Substitutions in a minibinder against an SRPBCC family protein

The target is an SRPBCC family protein from Rhodobacterales.

Target sequence: MKFTAKHDLEAPVEGVFARCSDFAAIERAALERGVEVTRRSVLTQPGAQLGWDVRVKLRGRARDLQVELVGCDAPDSVIYVIEGAGVRSEVVTEFVSLARNRTRIHVAIDTRPKTMGGRLLIQSLKLAKGSLNRKLKKRLSDFGLRLEEEVEQV

Starting binder sequence: DEEEDEEAEEIFWALLDILDIFIDEFNDRRFDRFYDRVQRARERGESLEDIFRKFERFTESRLSSSSSSGSGEERKFAEFLLKLVRSAAR

Predicted structure:
């Protein structure tokens, strides 16, 4: 099952990529939001370079996710694999220079089942695909606006 | 038997994850209140069979009620839940 979103921002591609590949800052931001993040010592995905165990608590229930960085090609792309809840998601983020100070971020998420529970979850995601894709687009847009501000300050 | 218990447990956790999607995506507080109810029931040690019956009653109520605030996507999702939980309760 695939979700996609894109957002154009007024910033050079090198600055945008630098912010999106600053994994230490991303870890710090997650910790500040109360997300438990721990570096993984053992990596499981082909080509994995970095990994995190992530615990998200929502509505009194904790979820455990494994996130592994499987591609990082400056300034073009960052690729993650995320596993949890009986599914495996590949998240491909691409950066396209449209002009000297204009970059397109394109996010593609491909989610596949690993378990029977994961198959049920994916069936539900298909019913909500339109709403979930709108939320992805909004979150990408909000992220892009914040990123524009950060790159401008440099 | 162990396989049946493991399958029912897996379905329960999937149903909770599915409910989380609804709460976030459709902003429907009726699902939020139901989530709390089934979570507390499980904490008290209610059987998965009884919890699946709670799911069934909840989704039947949602589908039978008349509401101007309901969306087509929300209704399709409730129909999916009902089919799933009836299969699990057998």
């Amino acid at each position: 099952m695939k979700f996609t979103a894109k957002h154009d921002l007024e910033a050079p591609v090198e600055g945008v990529f630098a912010r999106c590949s600053d994994f230490a800052a991303i870890e710090r931001a997650a910790l500040e939001r109360g997300v438990e993040v721990t570096r993984r010592s053992v990596l499981t995905q082909p080509g994995a370079q970095l990994g995190w165990d992530v615990r998200v608590k929502l509505r009194g229930r904790a979820r455990d996710l494994q996130v592994e960085l499987v591609g990082c090609d400056a300034p073009d792309s960052v690729i993650y694999v995320i596993e949890g809840a009986g599914v495996r998601s590949e998240v491909v983020t691409e950066f396209v220079s449209l002009a000297r100070n204009r970059t397109r971020i394109h996010v593609a998420i491909d989610t596949r089942p690993k378990t029977m529970g994961g198959r049920l979850l994916i069936q539900s995601l298909k019913l909500a695909k339109g709403s979930l894709n709108r939320k992805l687009k909004k979150r990408l847009s909000d992220f892009g606006l914040r990123l524009e501000e950060e790159v401008e300050q440099v | 038997d162990e396989e049946e218990d493991e399958e029912a447990e897996e379905i329960f956790w999937a149903l909770l994850d599915i409910l989380d999607i609804f709460i976030d995506e459709f902003n429907d507080r009726r699902f939020d209140r139901f989530y709390d109810r089934v979570q507390r029931a499980r904490e008290r040690g209610e059987s998965l069979e009884d919890i699946f019956r709670k799911f069934e009653r909840f989704t039947e109520s949602r589908l039978s009620s008349s509401s101007s605030s309901g969306s087509g996507e929300e209704r399709k999702f409730a129909e999916f839940l009902l089919k799933l939980v009836r299969s699990a309760a057998r």

All structures and outcomes here come from a structural model, so they are plausible predictions that no experiment has checked.

The first mutant is D17H+E25D+E73D+F80L. The binder's Asp17 forms salt bridges with target Arg61 and Arg63, Glu25 pairs with Lys135, Phe80 lies against Gln123, Ser124 and Leu127, and Glu73 has no stable partner. This is a much poorer predicted binder than its parent, the starting design. The model cannot place it reliably, though losing a charge and an aromatic surface together may be the problem.

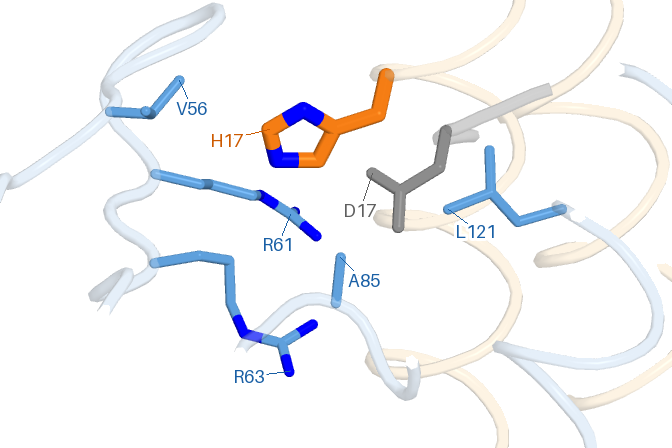
D17H near target Arg61, Arg63 and Leu121, with the old side chain gray, the new one orange and target residues blue. Each close-up shows one of several predicted models, with close polar atoms joined by dashes; only those that persist from model to model count as bonds in the text.

Next is A14T+D32E+F77S. Binder Ala14 rests on target Gly117 and Leu120, Asp32 pairs with Arg59, and Phe77 covers Ser124 and Leu127. The combination is expected to hurt. Its docking is uncertain, so contacts cannot say which substitution is responsible.

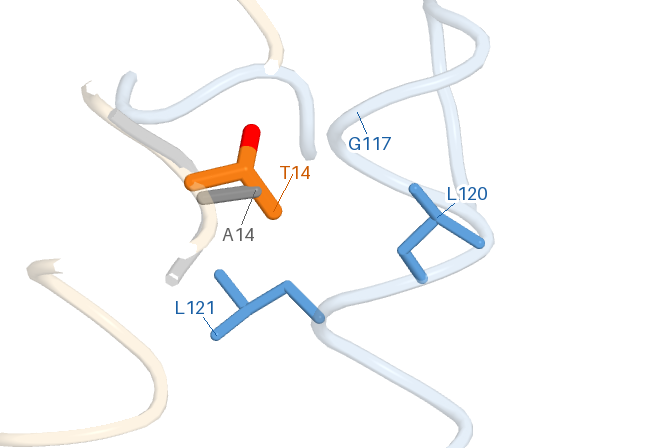
A14T beside target Gly117, Leu120 and Leu121.

E10P+I11K+I18L+D24E alters the binder's first helix. Glu10 hydrogen-bonds to target Thr115 and the backbone of Met116 and Gly117, Ile11 touches Met116 and Leu120, Ile18 meets Leu120, Leu121 and Ser124, and Asp24 pairs with Arg59. The mutant is far inferior by the score, with no dependable binding mode. Proline may distort the helix, and lysine probably suits a greasy patch badly.

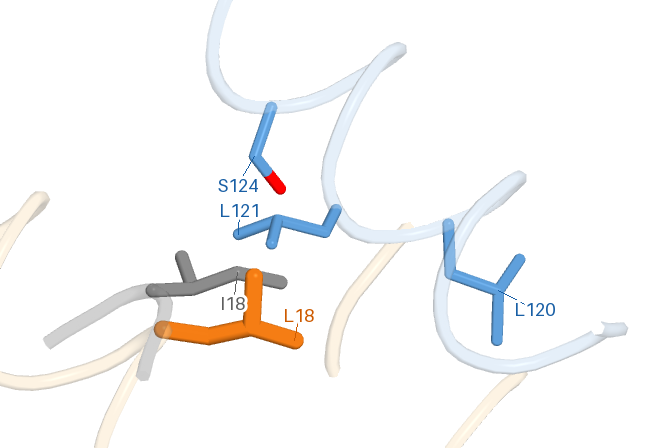
I18L among target Leu120, Leu121 and Ser124.

In D20F+Q39M+E73K, binder Asp20 starts out paired with target Arg59 and Arg63, Gln39 grazes Arg59 through Arg61, and Glu73 is unengaged. The result is a poorer predicted binder. Phe20 leans on target Leu58 and Arg59, Met39 finds no partner, and Lys73 approaches the like-charged Arg134. Binder Asp24 switches from Arg59 to Lys135, which Glu25 releases. Lost salt bridges and added repulsion plausibly outweigh the new packing.

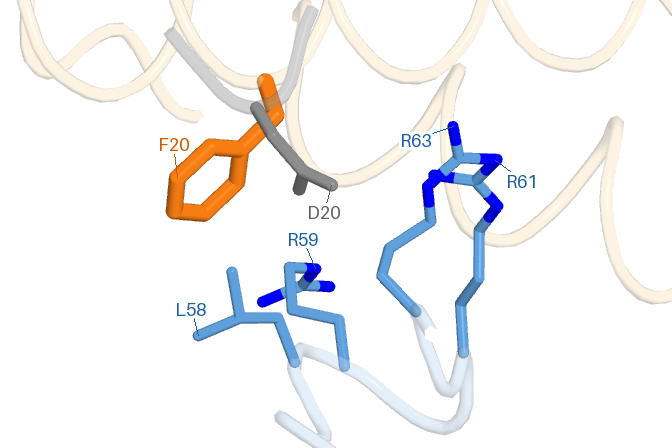
D20F with target Leu58, Arg59, Arg61 and Arg63.

L16I+D17E+I23L+E73K combines another charge reversal at binder Glu73 with conservative swaps at Leu16, which touches target Arg61, Asp17, which bridges Arg61 and Arg63, and Ile23, which touches Arg59. These are expected to hurt. No trustworthy complex emerges, but Lys73 could again be unwelcome on this basic surface.

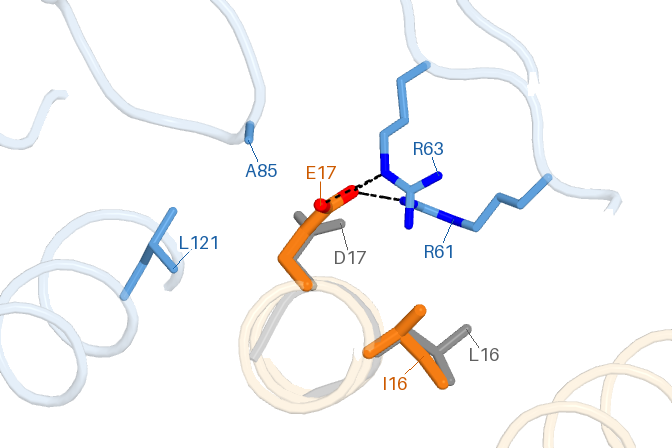
D17E and L16I near target Arg61, Arg63 and Leu121.

With E10L+D17N+K76D, the binder positions involved are Glu10, bonded to target Thr115 through Gly117, Asp17 at the arginine pair, and Lys76, which just brushes Leu127. Predicted binding is much poorer, and the placement is unresolved. Leucine cannot make the glutamate's side-chain hydrogen bonds and asparagine cannot form salt bridges, either of which might contribute.

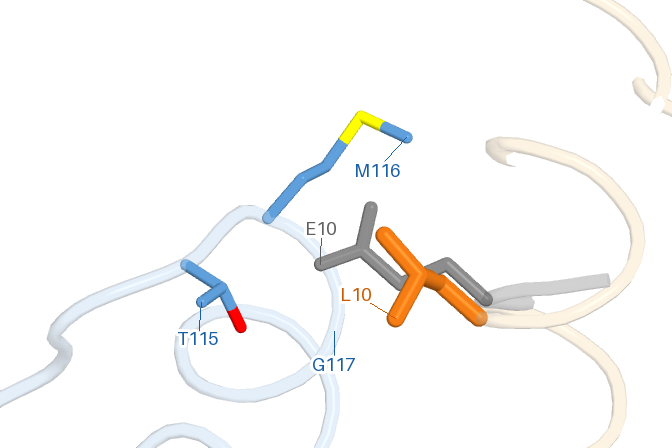
E10L laid onto the parent's pose, beside target Thr115, Met116 and Gly117.

D17E+D24E+E73D changes only the lengths of acidic side chains: binder Asp17 at target Arg61 and Arg63, Asp24 at Arg59, and the free Glu73. It is inferior by the score and has no reliable docked position. Since every charge is preserved, reach or geometry presumably matters too.

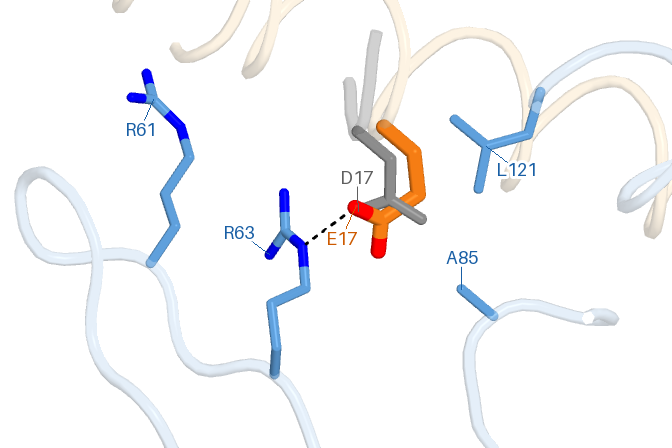
D17E facing target Arg61 and Arg63.

A14L+L16Y+F26N replaces binder Ala14, against target Gly117 and Leu120, Leu16, against Arg61, and Phe26, which has no consistent contact. This is a poorer predicted binder. The larger side chains may crowd the interface, although the model is too unsure of the arrangement to show it.

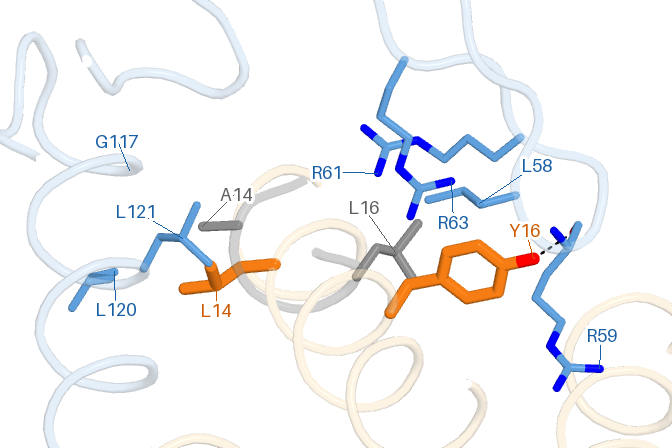
A14L and L16Y with target Arg59, Arg61, Gly117 and Leu120.

Then comes W13Q+D36Y+Q39V. Binder Trp13 lies on target Arg61, Asp36 has no regular partner, and Gln39 skims Arg59 through Arg61. The set is expected to help, and it becomes the parent. Gln13 hydrogen-bonds to Arg61, Tyr36 rests against Arg59, and Val39 stays clear of the target. Binder Phe77 gains Ala128, while Glu7, Glu10 and Ile11 lose some hold on Met116 and Leu120. The gain may come from serving both parts of an arginine, whose tip donates hydrogen bonds and whose stalk can lie along a ring.

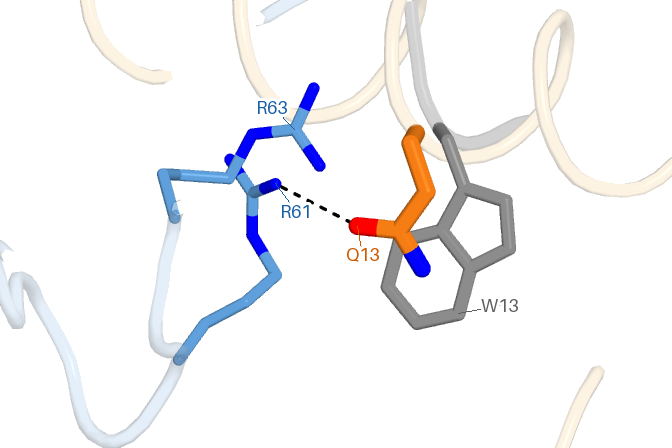
W13Q next to target Arg61 and Arg63.

On this parent, E7R+E10A+F77S changes binder Glu7, which hardly reaches target Met116, Glu10, bonded to Thr115, and Phe77, lying on Leu127 and Ala128. It is far inferior by the score. Arg7 remains marginal, Ala10 loses the hydrogen bond, and Ser77 only grazes Leu127. The salt bridge from binder Asp32 to Arg59 also disappears, so the cost may be spread over several sites.

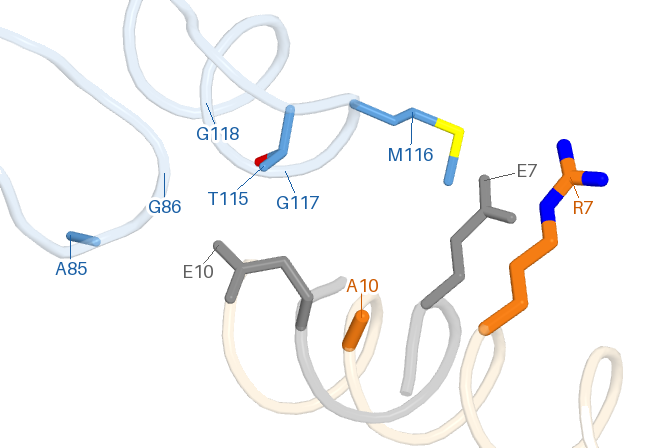
E10A and E7R near target Thr115, Met116 and Gly117.

E10P+A14L+F77Y revisits binder Glu10 at target Thr115, Ala14 at Gly117, and Phe77 at Leu127 and Ala128. It is expected to hurt badly, and the model settles on no clear complex. Proline inside a helix is again a suspect, as is bulk at position 14.

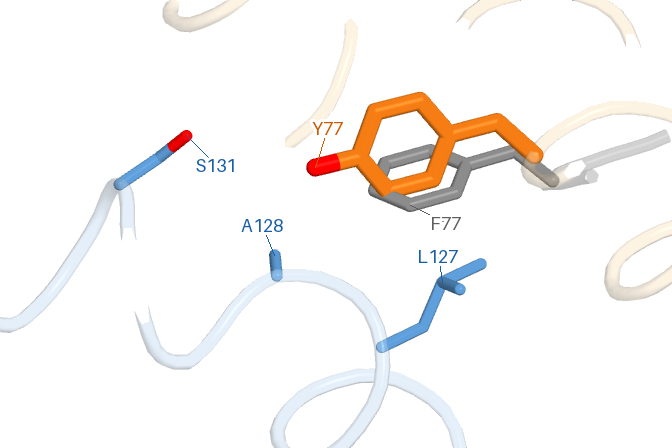
F77Y beside target Leu127, Ala128 and Ser131.

In D17H+K76H+F80W, the binder's Asp17 initially bridges target Arg61 and Arg63 and touches Leu121, Lys76 brushes Leu127, and Phe80 covers Gln123, Ser124 and Leu127. The mutant is a much poorer predicted binder. His17 trades the salt bridges for a hydrogen bond to Arg63 and packing on Arg63, Ala85 and Leu121. His76 and Trp80 keep their predecessors' partners. Larger rings might fit awkwardly, but the contacts do not explain so large a drop.

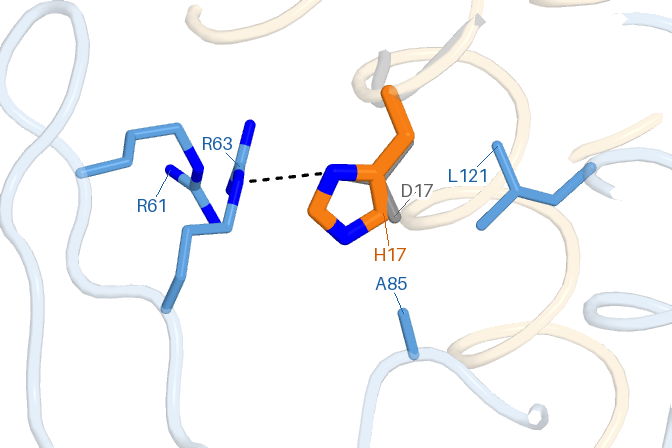
D17H among target Arg61, Arg63, Ala85 and Leu121.

A14T+D17G+E25A+D32E involves binder Ala14 on target Gly117, Asp17 at Arg61, Arg63 and Leu121, Glu25, now hydrogen-bonded to Ser131, and Asp32 at Arg59. It is far superior by the score and takes over as parent. Thr14 adds Leu120, Gly17 scarcely touches Leu121, Ala25 meets Leu132 and makes a backbone hydrogen bond with Ser131, and Glu32 only skims Arg59. Binder Asp20 picks up Arg63 and Ile21 gains Leu121, while Glu10 loses Thr115 and Ile18 leaves Leu120 and Leu121.

Smaller residues at 17 and 25 may let the helix seat better. That would fit the setbacks with histidine, glutamate and asparagine at 17, and suggests the charge there is dispensable. A14T and D32E also appeared in an earlier losing mutant, so no single substitution can take the credit.

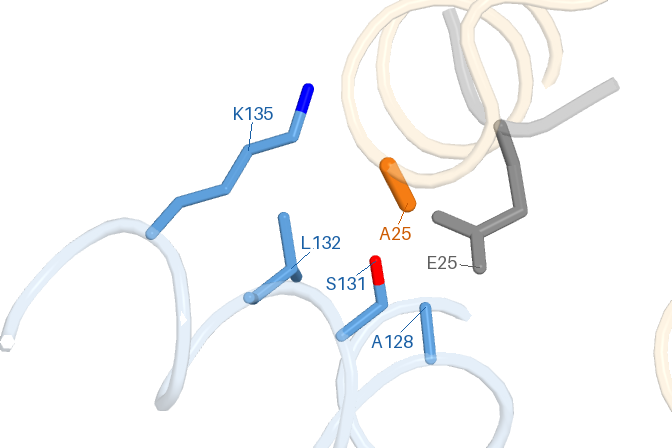
E25A with target Ala128, Ser131, Leu132 and Lys135.

T14L+Y36R+F77N acts on binder Thr14, against target Gly117 and Leu120, Tyr36, against Arg59, and Phe77, over Ser124, Leu127 and Ala128. It is expected to hurt a great deal. Leu14 extends to Leu121, but Arg36 has no lasting contact and Asn77 hardly reaches Leu127. Losing the ring beside Arg59 and putting a like charge in its place is a plausible cause, and leucine at 14 may again be too large.

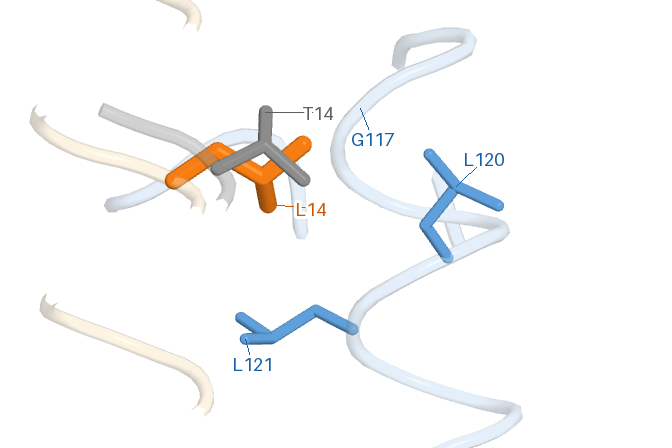
T14L against target Gly117, Leu120 and Leu121.

In V38L+F55I+F77S, binder Val38 and Phe55 make no steady contact with the target, while Phe77 covers Ser124, Leu127 and Ala128. This is a better predicted binder, and the substitutions are kept. Leu38 and Ile55 remain off the interface, and Ser77 only brushes Leu127 and Ala128. Elsewhere, binder Glu73 reaches Ala128, Glu32 forms a salt bridge with Arg59, and Tyr35 meets Arg61, though Ala25 loses its bond to Ser131. Internal repacking may shift the helices favorably. F77S also occurred in two losing mutants, so any benefit from it probably depends on context.

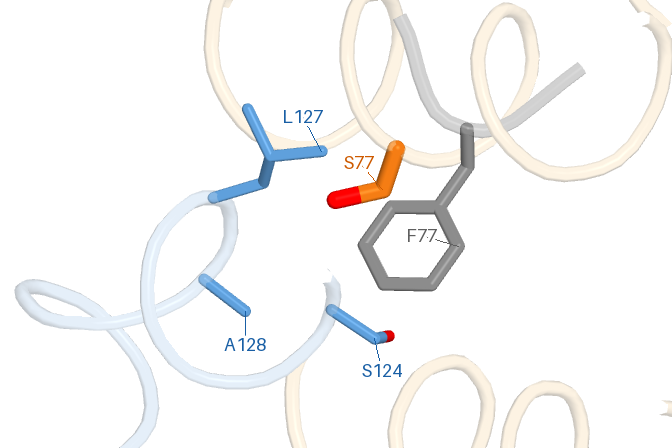
F77S near target Ser124, Leu127 and Ala128.

That last mutant is the best overall, far superior to the start by the score and with a confidently modelled interface. It carries W13Q+A14T+D17G+E25A+D32E+D36Y+V38L+Q39V+F55I+F77S.

Final binder sequence: DEEEDEEAEEIFQTLLGILDIFIDAFNDRRFERFYYRLVRARERGESLEDIFRKIERFTESRLSSSSSSGSGEERKSAEFLLKLVRSAAR

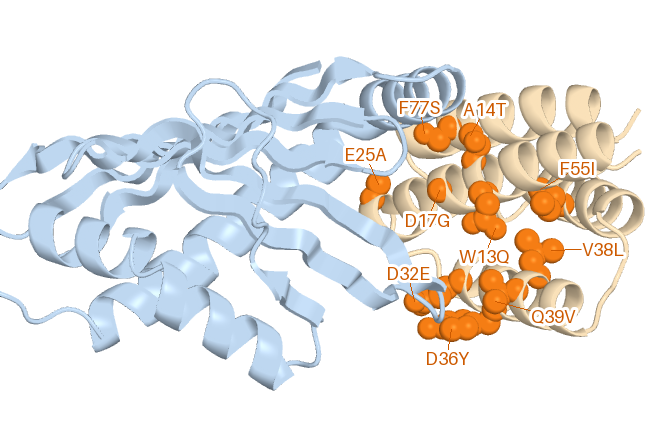
The final complex, with the target pale blue, the binder pale orange and side chains that differ from the start as orange spheres.

Around target Arg59, Arg61 and Arg63, the predictions favor a mixture of acids and packing groups. Binder Asp20, Asp24 and Glu32 supply salt bridges, Gln13 a hydrogen bond, and Leu16, Ile23, Tyr35 and Tyr36 surfaces for the arginines to lie on.

Along the target's helical stretch from Gly117 to Lys135, they favor hydrophobic side chains at binder Ile18, Ile21, Phe26, Phe80 and Leu84, with small residues at 14, 17 and 25. Polar groups finish the edge, with binder Glu73 bonding to Gly130 and Ser131, and Asn27 to Lys135. Position 77 need not be aromatic in the final setting.

The predictions argue against proline at binder position 10, leucine at 14, anything larger than aspartate at 17, loss of the acid at 20, and positive charge at 36 or 73. Each was tried only alongside other substitutions, so these are tendencies rather than isolated effects.